Student: The target is the toxin CcdB from an unclassified Polynucleobacter: MARFSIYENTGEHAKNTPFLVDVQTDLLSGLDTRMVIPLRKASLYKKIKLPQDLIPIFSIKGDEFALETPKMAAVPRKILKKEIGSLKSQQHQIITAIDRLFHGF

The starting binder is: SNSYSKDFKELLEKYALYITFIYDYVERRLEKHGITDREEIRRVVRSAAGKLAKKGATEEEIEEVVDFLFDAIMNS

In silico complex, binder last:
């Protein structure tokens, strides 16, 4: 289980929000929870302008998804079962989005 | 195979979001400014972790987070 891994979302919201991204520091790998950000189908935002520095768009398996940074939440690590990829190579965009969320914390 | 005590694990879980952000911030600051001195590193960690007071952390809890992050940095 590594930071920036992409997992299938198996909950009732999975149709429109099919993936979760693990954003918890690897320093906290011993916890029973992980901080995740949901990935929502970008097509659901059609005529809405998204702030790209807070809600960046990623391509996953040929489709585009919005990182819903404000919906970051803790989930039990045991629900993160099927890893389908990683956004580690694009971590700068994710870290920037988290920084924007916390704005000068 | 070591695990945290129950109380320390609960502290880390309570502030996991902020600890993640604080560690990312500290690492970037240390790298950007070339900070390698042990006492300077601890001061940077304490300054960043001290902001947990805004989220209700006690001074004792903040010091536990400082020790955790400092040890992680010095042993990496």
């Amino acid at each position: 289980m590594a930071r920036f891994s992409i997992y299938e979302n198996t909950g009732e919201h999975a149709k429109n929000t099919p993936f979760l991204v693990d954003v918890q520091t690897d320093l906290l790998s011993g916890l029973d929870t992980r901080m995740v950000i949901p990935l929502r189908k970008a097509s659901l935002y059609k005529k809405i302008k998204l702030p790209q520095d807070l809600i960046p768009i990623f391509s996953i398996k040929g489709d585009e998804f919005a990182l819903e940074t404000p919906k970051m939440a803790a989930v039990p690590r045991k629900i993160l079962k099927k890893e389908i990829g990683s956004l580690k190579s694009q971590q700068h965009q994710i870290i920037t989005a988290i920084d924007r969320l916390f704005h000068g914390f | 195979s070591n695990s945290y005590s129950k109380d320390f694990k609960e502290l880390l879980e309570k502030y996991a979001l902020y600890i993640t952000f604080i560690y990312d911030y500290v690492e970037r600051r240390l790298e950007k400014h070339g900070i390698t001195d042990r006492e300077e590193i601890r001061r940077v960690v304490r300054s960043a972790a001290g902001k947990l007071a805004k989220k209700g952390a006690t001074e004792e809890e903040i010091e536990e987070v400082v020790d955790f992050l400092f040890d992680a940095i010095m042993n990496s």

Tutor: Every structure and binding outcome here is a prediction from modelling, not a measurement.

Student: Binder loop residue Y4 only grazes target L27, G30 and L31. Would Y4F improve on the starting design?

Tutor: No, it's predicted to be a lateral change, so the start remains the current lead. F4 makes no lasting contact, which suggests the missing hydroxyl contributes little.

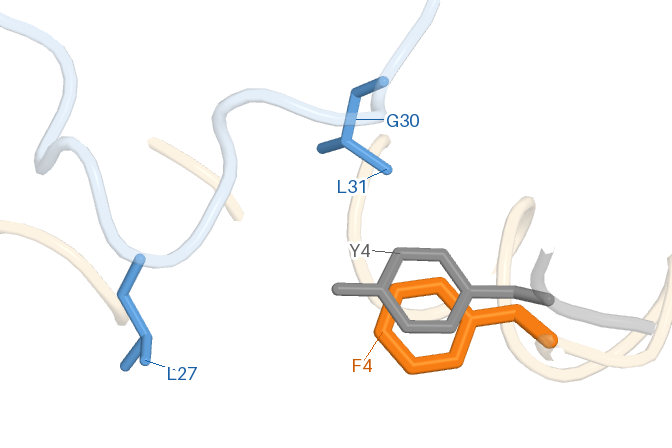
Y4F near target L27, G30 and L31, with the old side chain gray, the new one orange and target residues blue. Here and below, any dashes link polar atoms that lie close in one sampled model; a bond that most other predictions lack is treated as absent in the text.

Student: Binder K51, in helix 2, rests against target F105 and hydrogen-bonds to its backbone. Does K51R leave binding unchanged?

Tutor: Yes, essentially unchanged in the model. Arginine still lies against F105, though without the hydrogen bond.

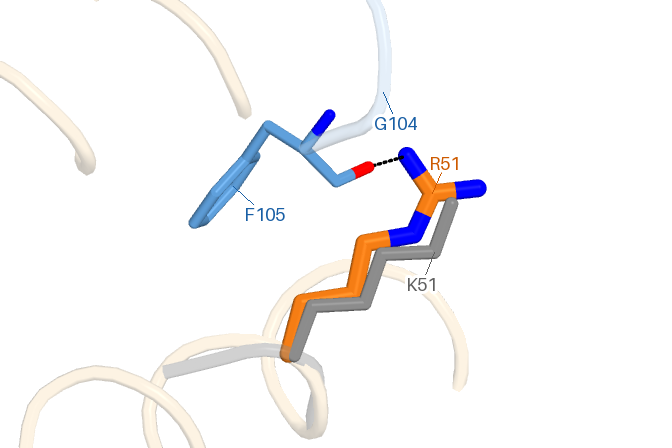
K51R beside target G104 and F105.

Student: If you reversed that lysine's charge with K51D, what would you anticipate?

Tutor: Essentially no change in predicted binding. The short aspartate has no stable hold on the target, so the lysine's contacts seem dispensable.

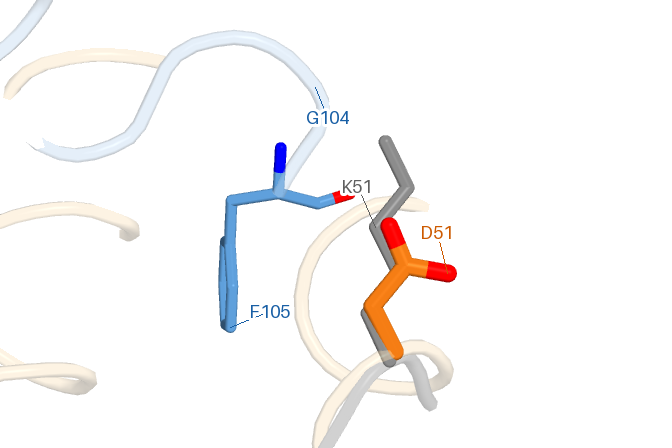
K51D beside target G104 and F105.

Student: Is K51T, a small neutral swap at that position, worth pursuing?

Tutor: Not for binding, which is computed to stay level. Threonine touches target F105, but neither length nor charge appears important here. K51 stays.

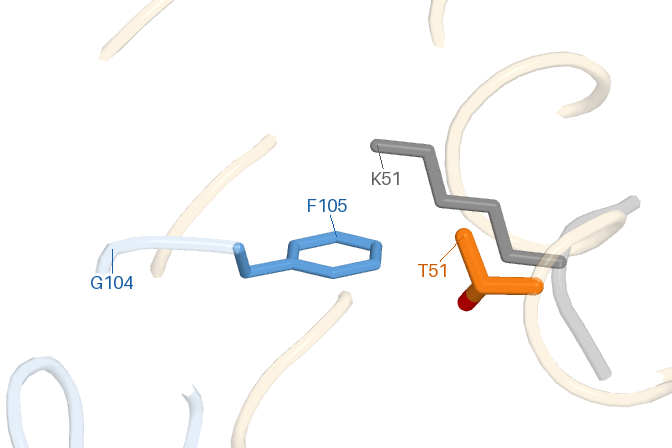
K51T beside target G104 and F105.

Student: Binder L12 in helix 1 contacts target L28 and L31, while binder F68 in helix 3 contacts L27 and L28. Suppose L12M+F68V were introduced?

Tutor: Predicted binding weakens, and no reliable bound arrangement emerges. A flexible methionine and a smaller valine may cover those leucines poorly, but their effects can't be separated.

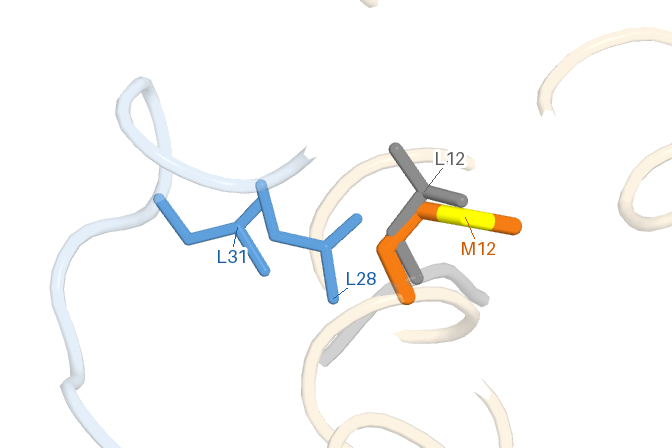
L12M, one of the paired swaps, with target L28 and L31.

Student: Binder Y4 skims target L27, G30 and L31, and binder K6 in helix 1 has no regular partner. Would Y4W+K6P improve the current lead?

Tutor: Yes, it's a predicted improvement, and both swaps carry forward. W4 settles against target G30 and L31, while P6 stays off the interface. The larger ring may reach the loop better, and proline may shape the helix's start, but neither earns sole credit.

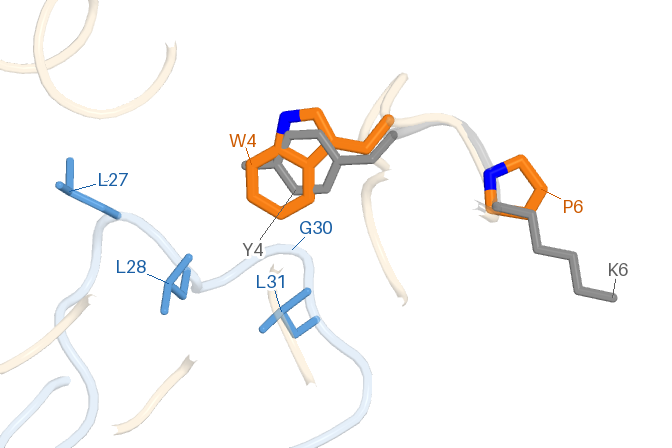
Y4W+K6P with target L27, L28, G30 and L31.

Student: Binder D24, in helix 1, forms a salt bridge with target R3. Does D24N leave binding unchanged?

Tutor: No, modelled binding goes down. Neutral N24 finds no steady partner, binder T20 loses target Q24 and its backbone hydrogen bond to T25, and binder A72 leaves target L27. The salt bridge probably helps anchor this pose.

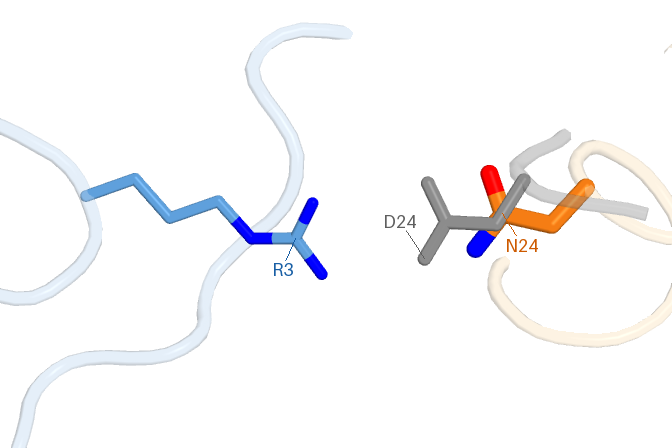
D24N with target R3.

Student: Binder F21, in helix 1, sits against target D99, F102 and F105. What would you anticipate from F21M?

Tutor: A computed improvement, making this candidate the current lead. M21 keeps both target phenylalanines and trades D99 for I98. A flexible nonpolar chain may fit that hydrophobic patch better than a rigid ring.

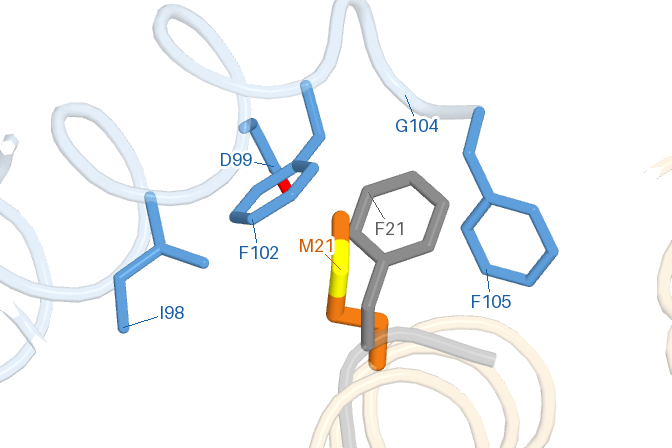
F21M among target I98, D99, F102, G104 and F105.

Student: With M21 in place, binder D24 still pairs with target R3. Is D24N worth pursuing here?

Tutor: Yes, it's predicted to bind better and becomes the current lead. N24 gives up R3, hydrogen-bonds to target I95's backbone and touches I98. Binder W4, T20 and M21 gain target L28, M72 and L101 respectively, while binder L12, L17 and T20 lose L31, F102 and Q24. Methionine apparently permits a shifted seating that suits the amide, so a swap's value can depend on its neighbours.

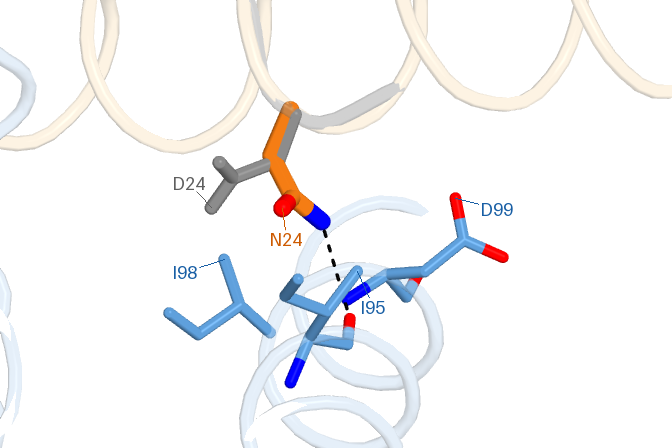
D24N near target I95, I98 and D99, with the old binder laid onto the new pose.

Student: Binder Y23, in helix 1, leans on target L27. Suppose Y23Q were introduced?

Tutor: Expected binding weakens sharply. Q23 still touches L27 and hydrogen-bonds to target T25, but binder L69 loses L27. The new bond probably can't replace an aromatic ring's broad packing.

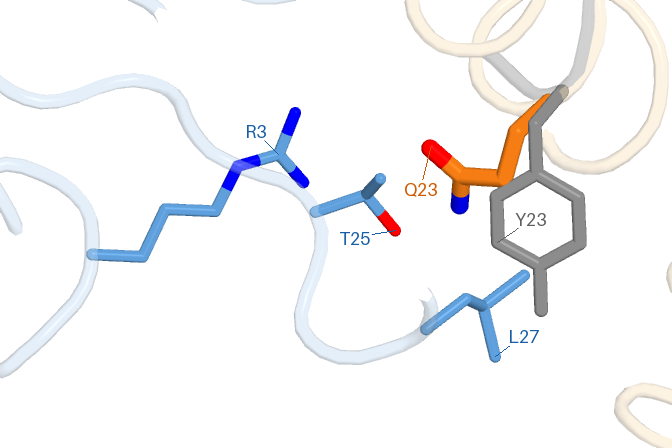
Y23Q with target R3, T25 and L27.

Student: Binder F68 covers target L27 and L28. Would F68I improve the current lead?

Tutor: No, it's a large predicted setback. I68 reaches only L27. Binder Y23 moves from L27 to target T25, binder A72 also loses L27, and binder K54 loses its hydrogen bond to target F105. The ring's bulk seems to support the surrounding packing.

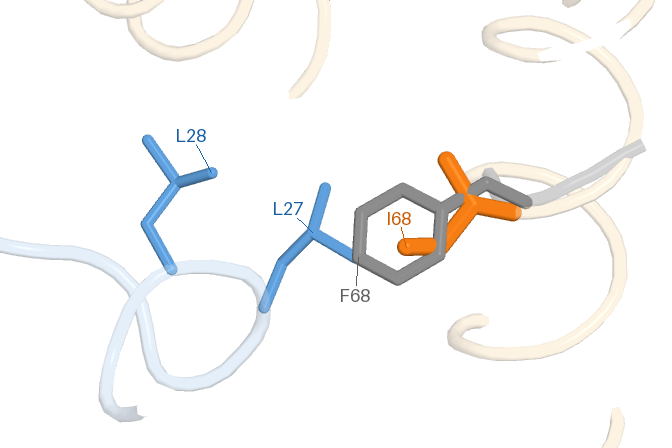
F68I with target L27 and L28.

Student: In helix 1, binder T20 touches target M72, and binder M21 touches L101, F102 and F105. Does T20E+M21L leave binding unchanged?

Tutor: No, computed binding falls steeply. E20 leaves M72 for target T25 and a salt bridge with R3, while L21 loses L101. Binder L12 and L17 regain earlier contacts, but W4 and I19 lose target L28. Together, the swaps may undo the shifted seating.

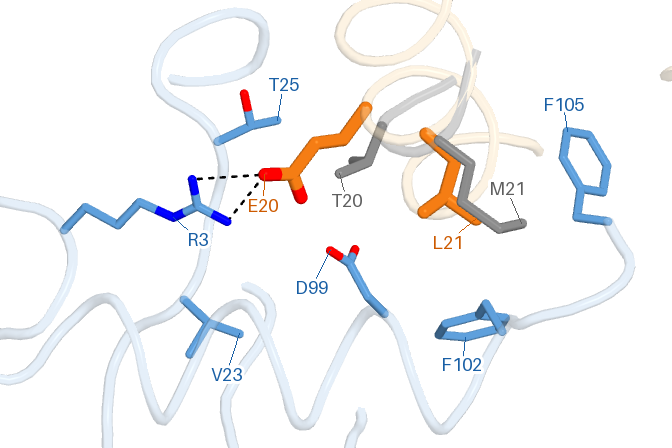
T20E+M21L near target R3, V23, T25, D99, F102 and F105, with the old binder laid onto the new pose.

Student: Binder K54, in helix 2, hydrogen-bonds to target F105's backbone. What would you anticipate from K54R?

Tutor: Essentially no predicted change. Arginine makes the same bond, so either positive side chain seems adequate. K54 stays.

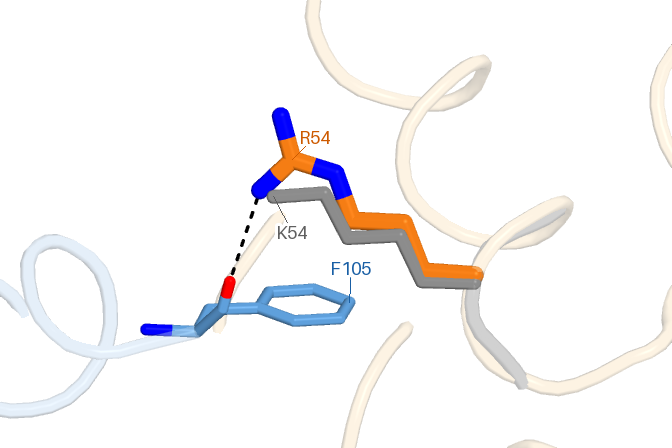
K54R beside target F105.

Student: In helix 1, binder L12 meets target L28, and binder L17 meets M35 and M72. Is L12H+L17I worth pursuing?

Tutor: No, it's predicted to bind far worse, with no trustworthy pose to inspect. Histidine brings polarity to an oily patch, and isoleucine branches closer to the backbone. Either could be responsible.

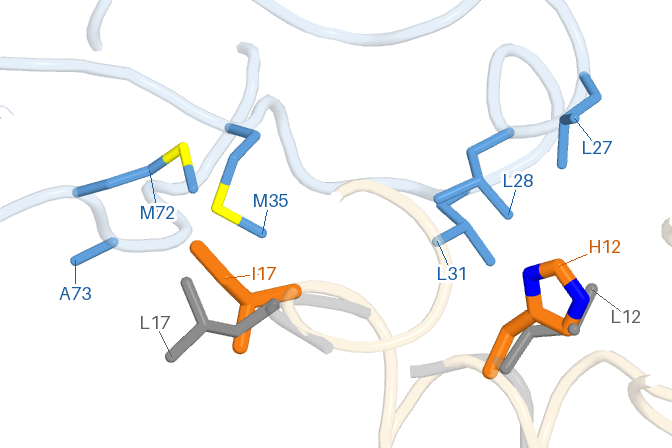
L12H+L17I laid onto the earlier design's pose, near target L27, L28, L31, M35, M72 and A73.

Student: Also in helix 1, binder E13 touches target L31 near the like-charged D32, and binder I19 touches target L28. Suppose E13F+I19V were introduced?

Tutor: Modelled binding weakens greatly, and the binder's placement becomes uncertain. Phenylalanine might crowd the target loop, or valine might fall short of L28; this candidate can't distinguish them.

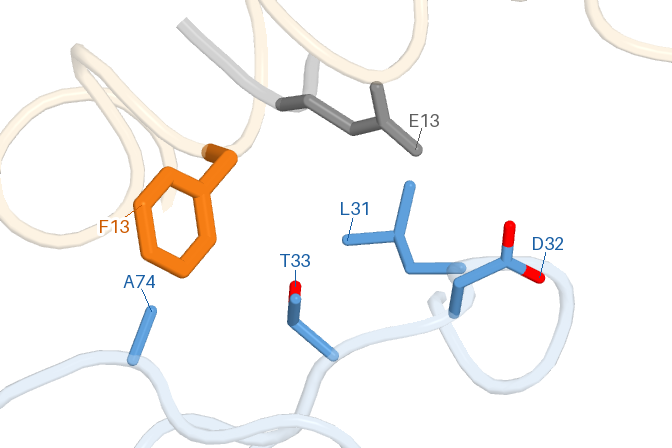
E13F, one of the paired swaps, with target L31, D32, T33 and A74.

Student: Along that helix, binder A16 brushes target L28, L31 and M35, while binder R28 lies against I95 and salt-bridges to D99. Would A16L+R28W improve the current lead?

Tutor: No, it's a major computed setback. L16 packs against L31 and M35, while W28 keeps I95 but loses D99. Other contacts rearrange, with binder E13 and I19 leaving target L31 and L28. Lost charge pairing or added bulk could explain it.

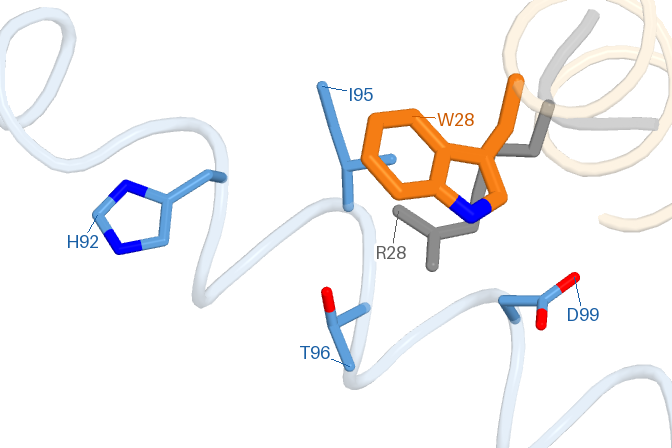
R28W, one of the paired swaps, with target H92, I95, T96 and D99.

Student: Binder I22, in helix 1, contacts target F105. Does I22Y leave binding unchanged?

Tutor: No, predicted binding drops heavily. Y22 keeps F105, but binder Y18 loses it, and binder W4 and T20 lose target L28 and M72. The bigger ring may nudge the helix out of place.

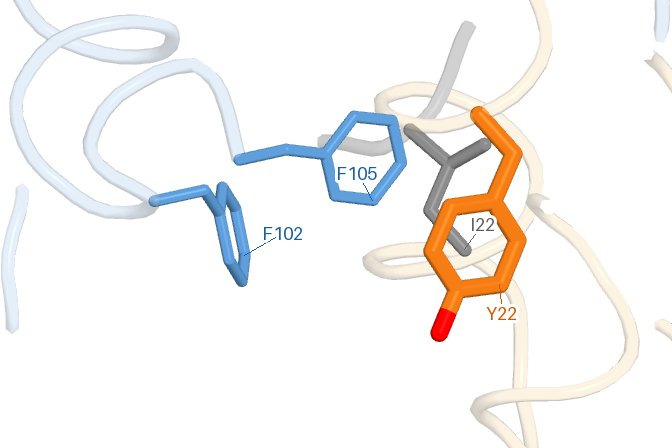
I22Y with target F102 and F105.

Student: What would you anticipate from E13F alone, replacing the glutamate beside target L31 and D32?

Tutor: A large predicted decline, with no dependable pose, so this swap is harmful even without I19V. Removing a like-charge pairing sounds helpful, and the contacts don't explain why it fails.

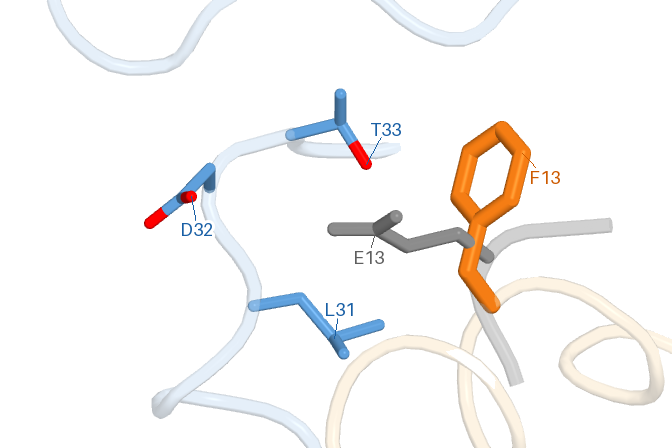
E13F with target L31, D32 and T33.

Student: Is R28W alone worth pursuing, replacing the arginine that meets target I95 and D99?

Tutor: No, it's expected to bind far worse even without A16L, and the model finds no convincing placement. Tryptophan can't form the salt bridge to D99, a likely cause, though its bulk may matter too.

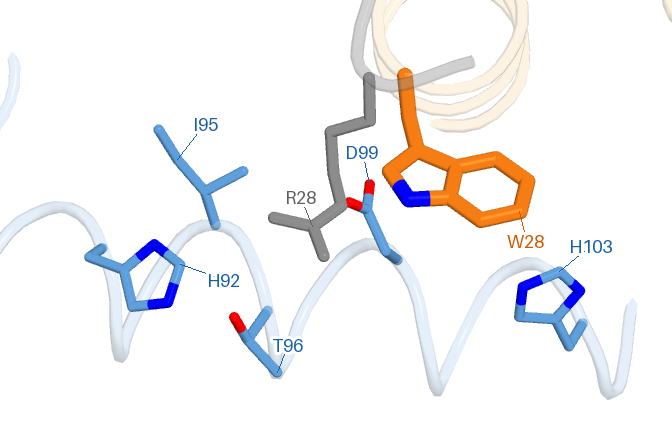
R28W with target H92, I95, T96, D99 and H103.

Student: Which design comes out best overall?

Tutor: The one carrying Y4W+K6P+F21M+D24N, predicted to bind far better than the start, with a confidently modelled interface: SNSWSPDFKELLEKYALYITMIYNYVERRLEKHGITDREEIRRVVRSAAGKLAKKGATEEEIEEVVDFLFDAIMNS

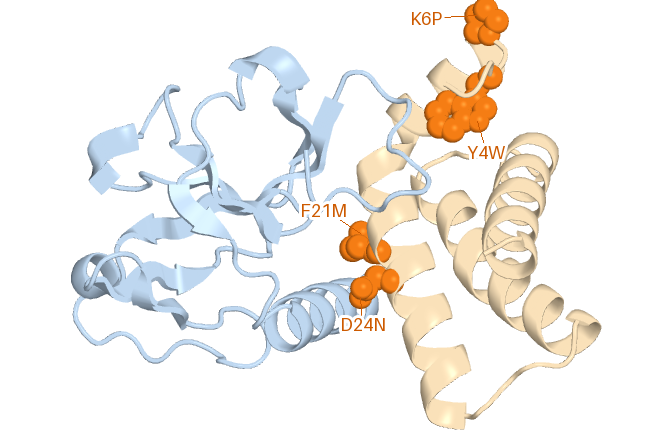
The final complex, with the target pale blue, the binder pale orange and side chains that differ from the start as orange spheres.

Student: So what does this target want from a binder?

Tutor: The predictions favor closely fitted nonpolar packing. Target L27, L28 and L31 take binder aromatics Y23 and F68, supported by W4, L12 and I19. Target M35 and M72 meet binder L17, with T20 also on M72. The target's L101, F102 and F105 patch favors flexible methionine at binder position 21, and isoleucine over tyrosine at 22.

For polar contacts, they favor binder R28 opposite target D99, and binder N24 against target I95's backbone once M21 is present. Binder positions 51 and 54 tolerate the swaps tried. The predictions argue against replacing the rings at 23 and 68 with smaller side chains, adding aromatics at 13, 22 or 28, or assuming a new hydrogen bond or salt bridge will repay lost packing.